The starting design is a 73-residue minibinder that lays two helices against a bacterial transglycosylase SLT domain-containing protein.

Target sequence: MVTSKSPQFKSWLANGTQIAQGWNFPNVTNMYGEKVTQEAFLKSIIYIESTGVHQKSNGQIITSSCGALGFMQLMPNTARGLGVNPRDPKQNIAGGAKYFGNIFNKGKVAGKPSLDKLIMAGCAYNMGPYSKRLDQSWSSFVNDSKAPKETRRYGLKLKMCLGIKLTTQEEIIAKQLFVPRSQNVDQYARNIYSYAKGIGQ

Starting binder sequence: MTLEQNLSNALEVYVRDVKDAVKDLISALTAKKASKKDKKKAFKDFFKDLKDAFKEYGKKVKLAHLHDEYQKQ

Predicted starting complex, target first:
Amino acid sequence: MVTSKSPQFKSWLANGTQIAQGWNFPNVTNMYGEKVTQEAFLKSIIYIESTGVHQKSNGQIITSSCGALGFMQLMPNTARGLGVNPRDPKQNIAGGAKYFGNIFNKGKVAGKPSLDKLIMAGCAYNMGPYSKRLDQSWSSFVNDSKAPKETRRYGLKLKMCLGIKLTTQEEIIAKQLFVPRSQNVDQYARNIYSYAKGIGQ
Amino acid sequence: MTLEQNLSNALEVYVRDVKDAVKDLISALTAKKASKKDKKKAFKDFFKDLKDAFKEYGKKVKLAHLHDEYQKQ
Repeated sequence: MVTSKSPQFKSWLANGTQIAQGWNFPNVTNMYGEKVTQEAFLKSIIYIESTGVHQKSNGQIITSSCGALGFMQLMPNTARGLGVNPRDPKQNIAGGAKYFGNIFNKGKVAGKPSLDKLIMAGCAYNMGPYSKRLDQSWSSFVNDSKAPKETRRYGLKLKMCLGIKLTTQEEIIAKQLFVPRSQNVDQYARNIYSYAKGIGQ
Repeated sequence: MTLEQNLSNALEVYVRDVKDAVKDLISALTAKKASKKDKKKAFKDFFKDLKDAFKEYGKKVKLAHLHDEYQKQ
């Protein structure tokens, strides 16, 4: 089994984090007084995409119904364009970090301010970096019932992973889209933050 | 959370999503001033919502099993 508990994972993450130093990364402080780092961002994506699992005990690479592979759920064609083998756990993380470099430094997300840039970068990773929906701010996007529900969930989960407090309206939307009726959104978000922070620990 | 809790939560959200999709469809089809175009859109939205609900359910089930396997490592 190849996971974020593997002995080599800290080295693989460190390699991806070094690549992420090239991102035009926004300066955001979360609700715990922590600066959101490129490493924390990568761990959050790994949590959302694969829960920290690259390869199962049976040897199968974690694969989506659409063919996305491993820790960061890289599509094979995307990985080829990035010059990485998505089946290799180190190269999978490196490829994801390179892909986010294109998102943070170029295109529709690159010019967005602060928190908007951070969350809309995750949305771009999930729905594709060329979507016209990326012209929207995060606030406009998450409130738009015509926007893809999957990507609206993704951005909310990313906020939770990074420890960024949801607005009252975002809490309402999270309950509508994915938080079970039986659960408090604040506690759900604290649990998600804890799980994302626990990647590689 | 346990595997059982995560699977139960996934099912709860799925059932809620389907119920909401059915409610929205019925509301759109029974509106007094609904045009043919409005009703056609209501069916398109209904099937889109069902597809999204099932896709999300499948993802939650997969992640629940992966999370459980990860915790046991």

The structures and binding effects described here are all computed, so however reasonable they look, they remain predictions.

Binder helix 1 lies along the target's Lys175 to Arg181 stretch, where the binder's Asn9, Glu12 and Val13 gather around Pro180 and its Arg16 hydrogen bonds to the backbone. Helix 2 first presents charged side chains to the target's Lys149, Glu150, Arg153 and Lys157. It then runs past the target's Thr51, Val53 and Ile62 and ends beside the target's N-terminus. Each candidate carries one binder mutation and is compared with the incumbent, the top-ranked design at that point, which is initially the starting design.

## Candidate 1: p.Glu69Thr

With p.Glu69Thr, the binder ranks worse and the incumbent stays. Glu69, late in helix 2, rests against the target's Met1. Threonine is shorter, uncharged and less suited to a helix, any of which could matter, but the candidate has no reliable predicted placement to show which.

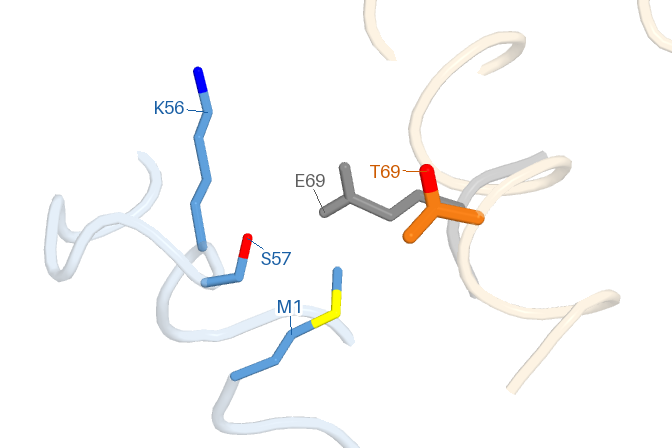
The p.Glu69Thr site, with the old side chain in gray, the new one in orange and target residues Met1, Lys56 and Ser57 in blue. Dashes in these pictures mark polar contacts in a single prediction; the text follows the consensus of the predictions, so the two can differ.

## Candidate 2: p.Met1Ile

The mutation p.Met1Ile makes the design less likely to bind, by the model, and is dropped. The binder's Met1 sits in a loop and hydrogen bonds through its backbone to the target's Tyr195. Isoleucine could in principle do the same, and the complex is too uncertain to explain the decline.

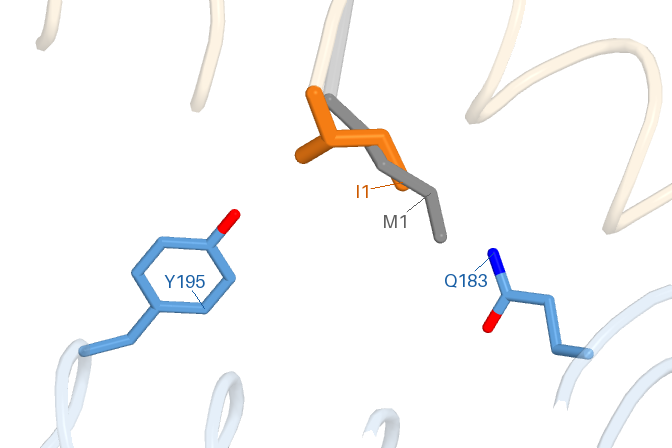
The p.Met1Ile site beside target residues Gln183 and Tyr195.

## Candidate 3: p.Glu12Asp

The candidate carrying p.Glu12Asp ranks worse and is set aside. From helix 1, Glu12 lies against the target's Pro180 and hydrogen bonds to the backbone of Arg181. Aspartate keeps the charge but is one carbon shorter, so it may fall short of that backbone. Its actual placement is unresolved.

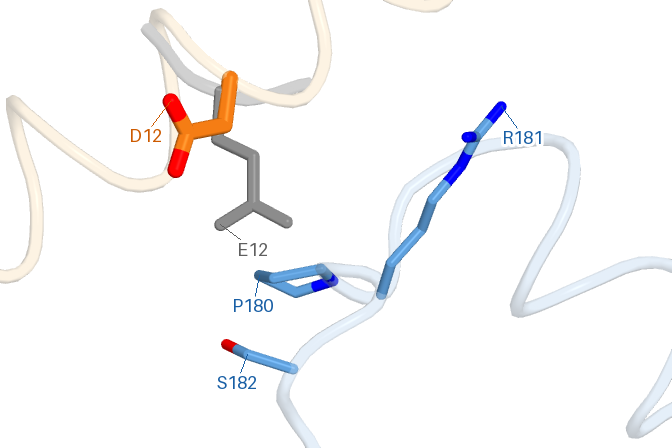
The p.Glu12Asp site with the target's Pro180, Arg181 and Ser182.

## Candidate 4: p.Glu56Met

With p.Glu56Met, the design ranks better and becomes the incumbent. Glu56, in helix 2, lies against the target's Arg153 and forms salt bridges with Arg153 and Lys157. Met56 gives these up and settles against the target's Glu150. A flexible, neutral side chain may suit this mixed-charge patch because it covers nonpolar carbons without bringing another acid near Glu150.

The wider interface shifts too. The binder's Asp17 gains a salt bridge with Lys149, its Arg16 a hydrogen bond to the Gln176 backbone, and its Met1 a contact with Tyr188. Meanwhile, the binder's Asp49 and Asp52 lose contacts with Lys149, and its Val13 leaves Pro180. The benefit may lie partly in this rearrangement.

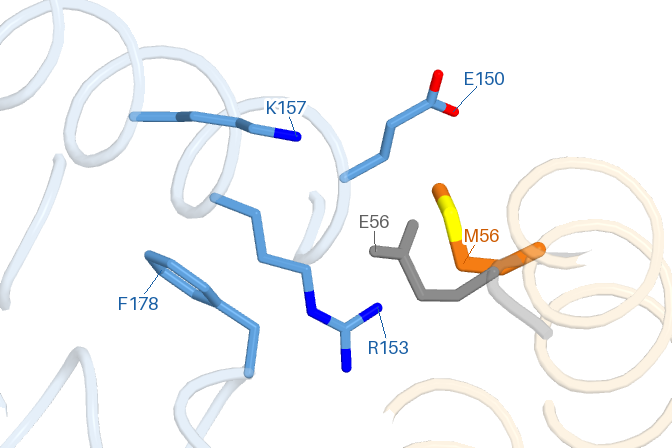
The p.Glu56Met site among target residues Glu150, Arg153, Lys157 and Phe178.

## Candidate 5: p.Gln73Arg

Adding p.Gln73Arg to the Met56 design lowers the modelled likelihood of binding, so it is not kept. Gln73, the binder's last residue, hydrogen bonds to the target's Thr3, touches Lys5 and bonds to it through the binder backbone. Arginine's positive charge may be unwelcome beside that lysine, though no dependable complex emerges to confirm this.

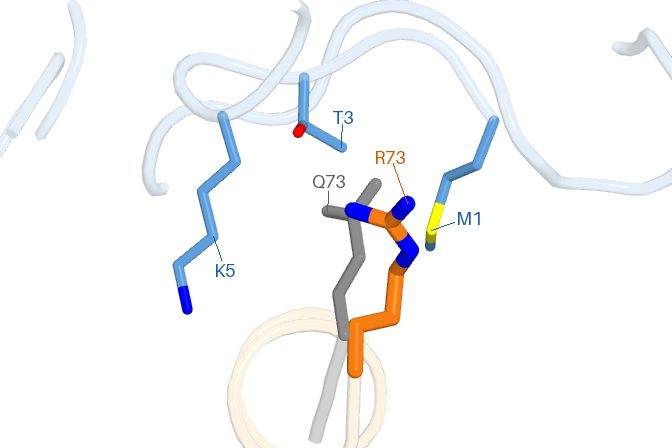
The p.Gln73Arg site next to the target's Met1, Thr3 and Lys5.

## Candidate 6: p.Glu12Val

The p.Glu12Val candidate ranks far worse than the incumbent and is discarded. Valine might still offer the target's Pro180 a nonpolar surface, but its side chain cannot hydrogen bond to the Arg181 backbone. The binding geometry is uncertain, yet the results for aspartate and valine together suggest that both reach and a polar tip matter.

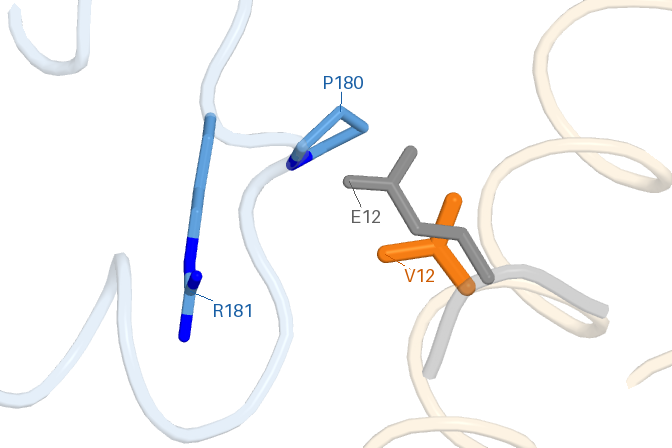
The p.Glu12Val site facing Pro180 and Arg181 of the target.

## Candidate 7: p.Arg16Phe

By the model, p.Arg16Phe leaves the binder much less likely to bind, and the incumbent stands. Arg16 reaches from helix 1 to hydrogen bond with the target backbone at Lys175, Gln176 and Val179. Phenylalanine has bulk but no side-chain donors for those carbonyls, which plausibly explains why the candidate finds no clear seat.

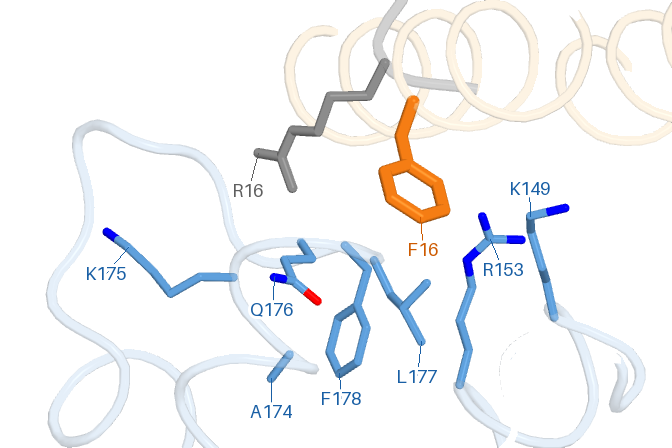
The p.Arg16Phe site with the target's Lys149, Arg153 and Ala174 through Phe178.

## Candidate 8: p.Arg16Asp

Reversing the charge with p.Arg16Asp ranks far worse, so Arg16 remains. That arginine sits near the target's Arg181, and an acid would remove the like-charge pairing. However, aspartate is short and cannot donate to backbone carbonyls, and its complex is poorly defined. Arginine's hydrogen bonds appear to outweigh the repulsion.

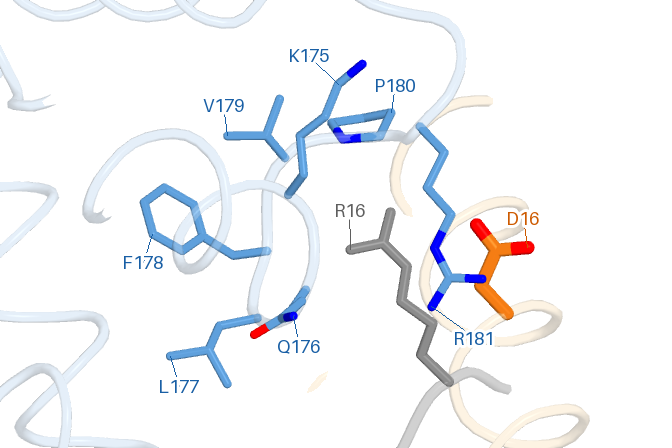
The p.Arg16Asp site along the target's Lys175 to Arg181 segment.

## Candidate 9: p.Asp17Glu

With p.Asp17Glu, binding becomes much less likely in the model, and the mutation is dropped. In the incumbent, Asp17 on helix 1 forms salt bridges with the target's Lys149 and Arg153. Glutamate has the same charge, so its extra length may misplace the carboxylate, although there is no trustworthy arrangement to inspect.

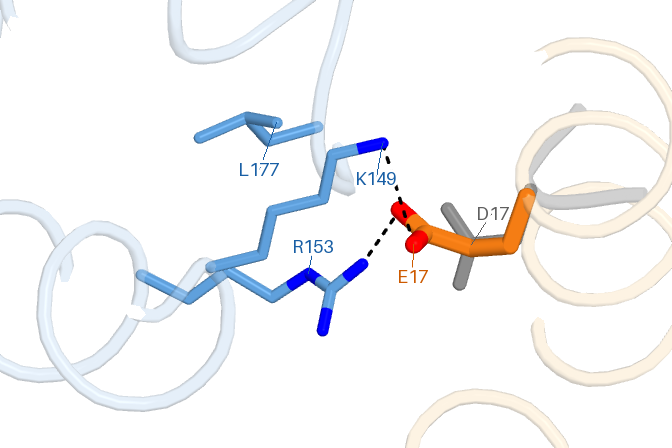
The p.Asp17Glu site near target residues Lys149, Arg153 and Leu177.

## Candidate 10: p.Tyr70Lys

The design with p.Tyr70Lys ranks far better and takes over as the incumbent, retaining Met56. Near the end of helix 2, Tyr70 nestles against the target's Thr3, Lys5 and Val53, hydrogen bonds to Ser4 and bonds through its own backbone to Lys5. Lys70 preserves all of this and adds a hydrogen bond to the target's Thr51 backbone.

Lysine's carbon chain seems to replace the ring's packing while its amine reaches an additional acceptor. The gain comes even though the binder's Gln73 loses its contacts with Lys5.

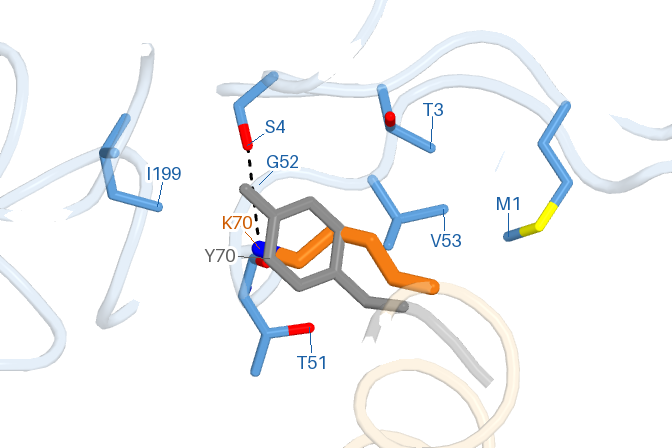
The p.Tyr70Lys site amid target residues including Thr3, Ser4, Thr51 and Val53.

## Candidate 11: p.Lys70Leu

Next, p.Lys70Leu ranks worse, leaving Lys70 in place. Leu70 still touches the target's Thr3 and Lys5 and keeps the backbone bond to Lys5. It loses the Val53 contact and the hydrogen bonds to Ser4 and the Thr51 backbone. The site apparently rewards a long side chain with a polar end over a purely hydrophobic one.

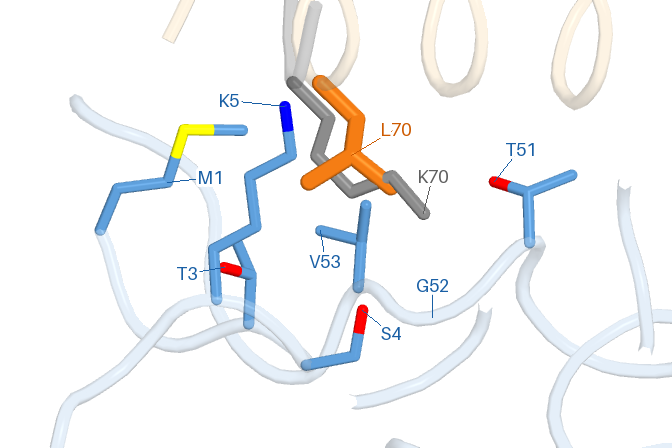
The p.Lys70Leu site with target neighbors including Thr3, Ser4, Lys5, Thr51 and Val53.

## Candidate 12: p.Leu66Met

The model finds the p.Leu66Met candidate much less likely to bind, and it is not adopted. At this helix 2 position, leucine and methionine both contact the target's Val53, Lys56 and Ile62. Elsewhere, the binder's Arg16 loses its bond to the Gln176 backbone and its Lys70 loses the bond to Ser4. Leucine's branched shape may hold the binder in better register, but the local contacts do not explain so large a drop.

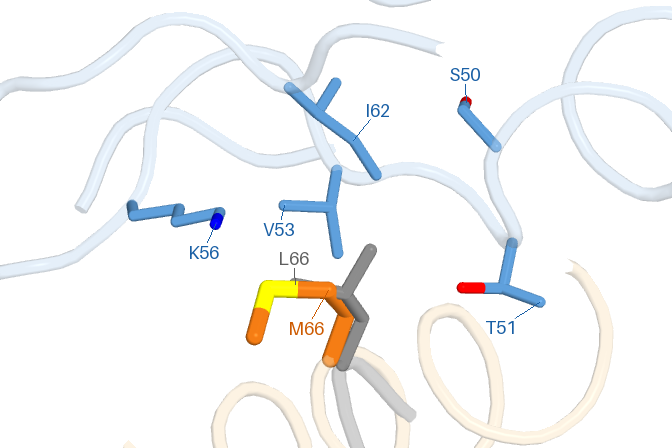
The p.Leu66Met site against target residues including Val53, Lys56 and Ile62.

## Candidate 13: p.Gln71Trp

Introducing p.Gln71Trp gives a design that ranks far worse, so the incumbent holds. Gln71, at the end of helix 2, only grazes the target's Lys5. Tryptophan is much larger and more hydrophobic, but the candidate cannot be placed with confidence, and so faint an original contact does not account for the result.

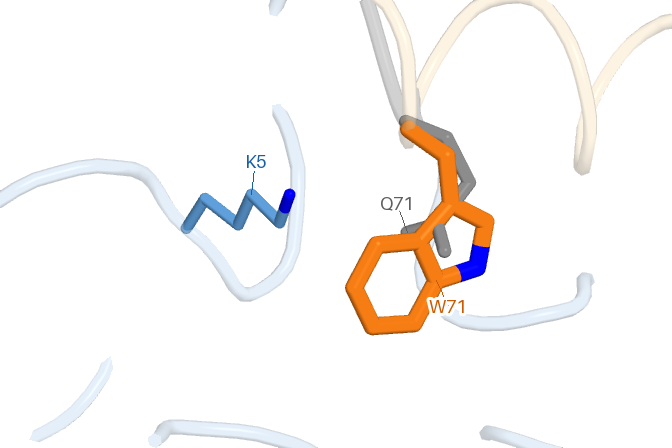
The p.Gln71Trp site beside the target's Lys5.

## Candidate 14: p.Val13Asn

Under p.Val13Asn, the predicted chance of binding falls sharply, and valine is retained. Val13, in helix 1, presses against the target's Phe178. Asparagine would put a polar amide at this hydrophobic contact, probably at a cost in lost hydration, though the candidate's own position on the target is unsettled.

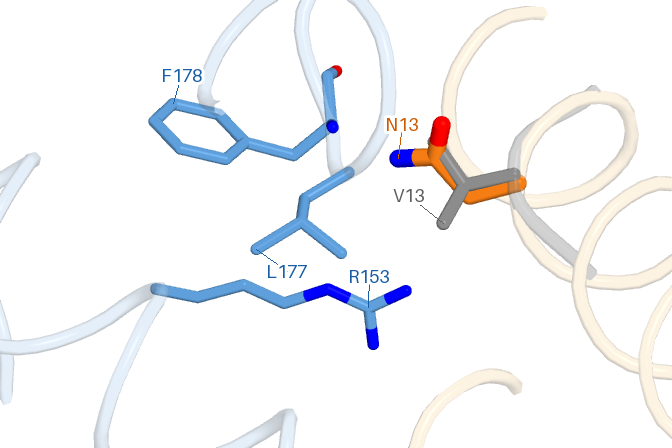
The p.Val13Asn variant laid onto the earlier design's pose, near the target's Arg153, Leu177 and Phe178.

## Candidate 15: p.Glu12Asp

Tried again, now alongside Met56 and Lys70, p.Glu12Asp ranks far worse and is dropped. Glu12 still meets the target's Pro180 and the Arg181 backbone in the incumbent, while the aspartate version again yields no dependable complex. The changes in helix 2 do not seem to relieve the need for glutamate's reach.

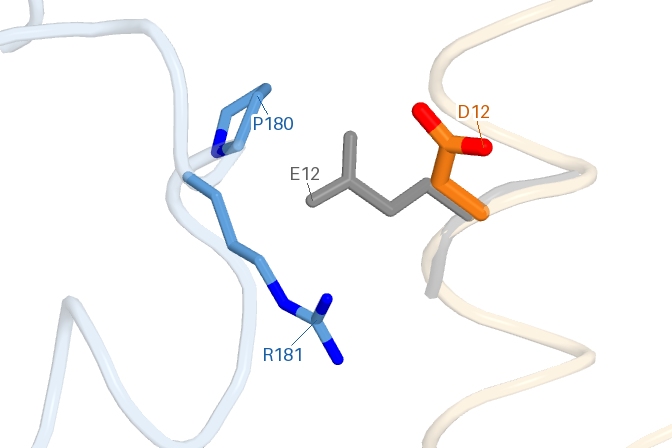
The p.Glu12Asp variant superposed on the earlier design's pose, with the target's Pro180 and Arg181.

## Candidate 16: p.Leu63Ile

The isomeric swap p.Leu63Ile makes binding much less likely, by the model, and is not carried forward. Leu63, in helix 2, fits against the target's Ser50 and Thr51, whereas Ile63 merely brushes Thr51. Isoleucine branches closer to the backbone, which probably draws its bulk away from the loop that leucine reaches.

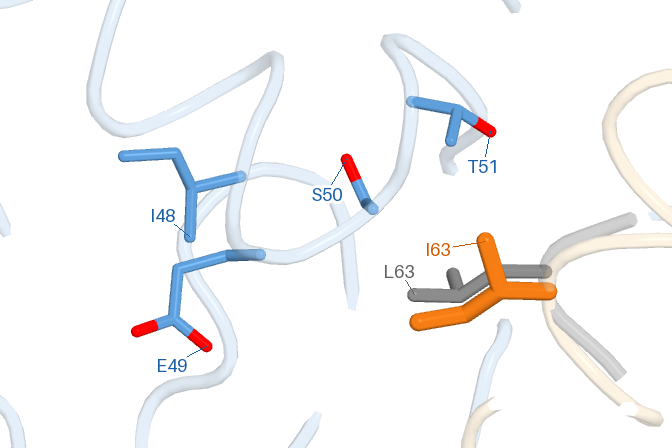
The p.Leu63Ile site opposite the target's Ile48, Glu49, Ser50 and Thr51.

## Candidate 17: p.Glu69Phe

Against the incumbent, p.Glu69Phe ranks far worse and is discarded. An aromatic ring could in principle extend Glu69's contact with the target's Met1, but no convincing placement results. Threonine and phenylalanine both remove the acid, so charge or solvent exposure may matter here. The Met1 contact alone does not settle it.

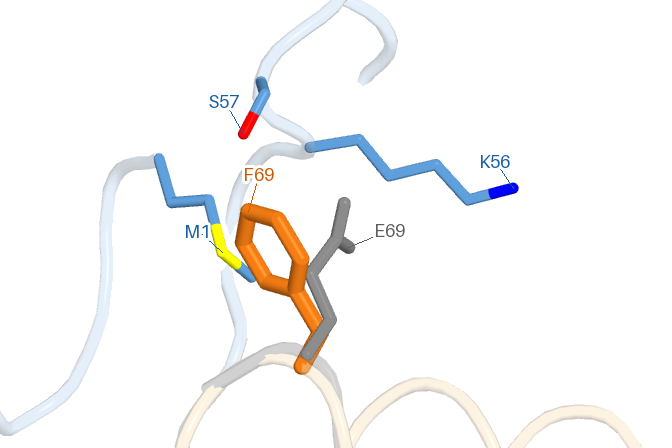
The p.Glu69Phe variant laid onto the earlier design's pose, with the target's Met1, Lys56 and Ser57.

## Candidate 18: p.Lys60Glu

With p.Lys60Glu, the binder ranks better and replaces the incumbent. By this stage, Lys60 in helix 2 makes only glancing contact with the target's Phe178. Glu60 forms a salt bridge with the target's Lys157, and the binder's Met56 gains contact with Arg153. The likely benefit is an acidic partner for Lys157, which lost one when Glu56 became methionine.

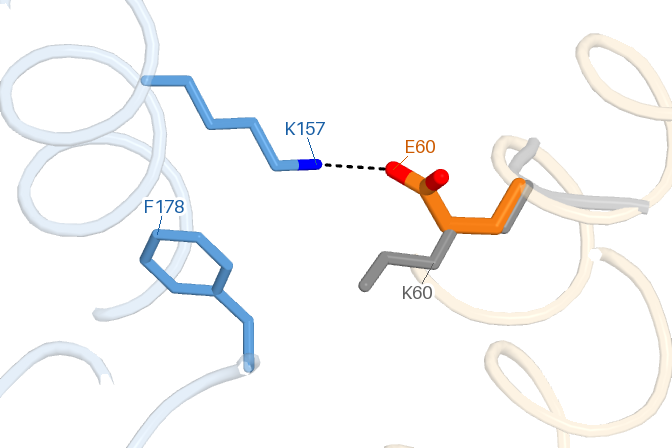
The p.Lys60Glu site with target residues Lys157 and Phe178.

## The resulting design

The best design overall combines p.Glu56Met, p.Tyr70Lys and p.Lys60Glu. It ranks far better than the starting design, and its interface is predicted with confidence.

Final binder sequence: MTLEQNLSNALEVYVRDVKDAVKDLISALTAKKASKKDKKKAFKDFFKDLKDAFKMYGKEVKLAHLHDEKQKQ

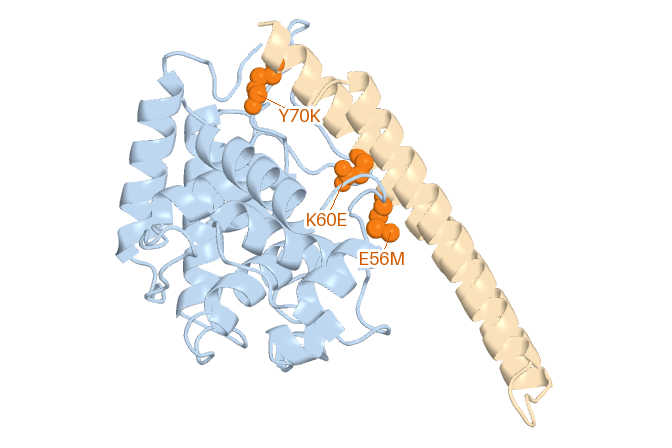
The whole final complex, with the target in pale blue, the binder in pale orange and the side chains that differ from the start as orange spheres.

## What the predictions favor

Along the target's Lys175 to Arg181 stretch, the predictions favor side chains that reach the backbone: glutamate at binder position 12 and arginine at 16. A small hydrophobic residue, valine, suits position 13 against the target's Phe178.

At the target's charged helical patch, they favor carefully placed acids, with the binder's Asp17 facing Lys149 and Arg153 and its Glu60 facing Lys157. Position 56 does better with neutral methionine lying against the target's Glu150 and Arg153.

Toward the end of helix 2, leucines at 63 and 66 fit the target surface formed by Ser50, Thr51, Val53, Lys56 and Ile62. Position 70 favors lysine, which combines packing with hydrogen bonds to the target's Ser4 and Thr51 backbone.

The predictions argue against removing the polar reach at 12, 16 or 70, putting an amide at 13, or adding aromatic bulk at 69 or 71. They also disfavor isoleucine at 1, threonine at 69 and arginine at 73, for less clear reasons. Even conservative swaps at 12, 17, 63 and 66 rank far worse, suggesting that length and branching matter as much as chemical class on this target.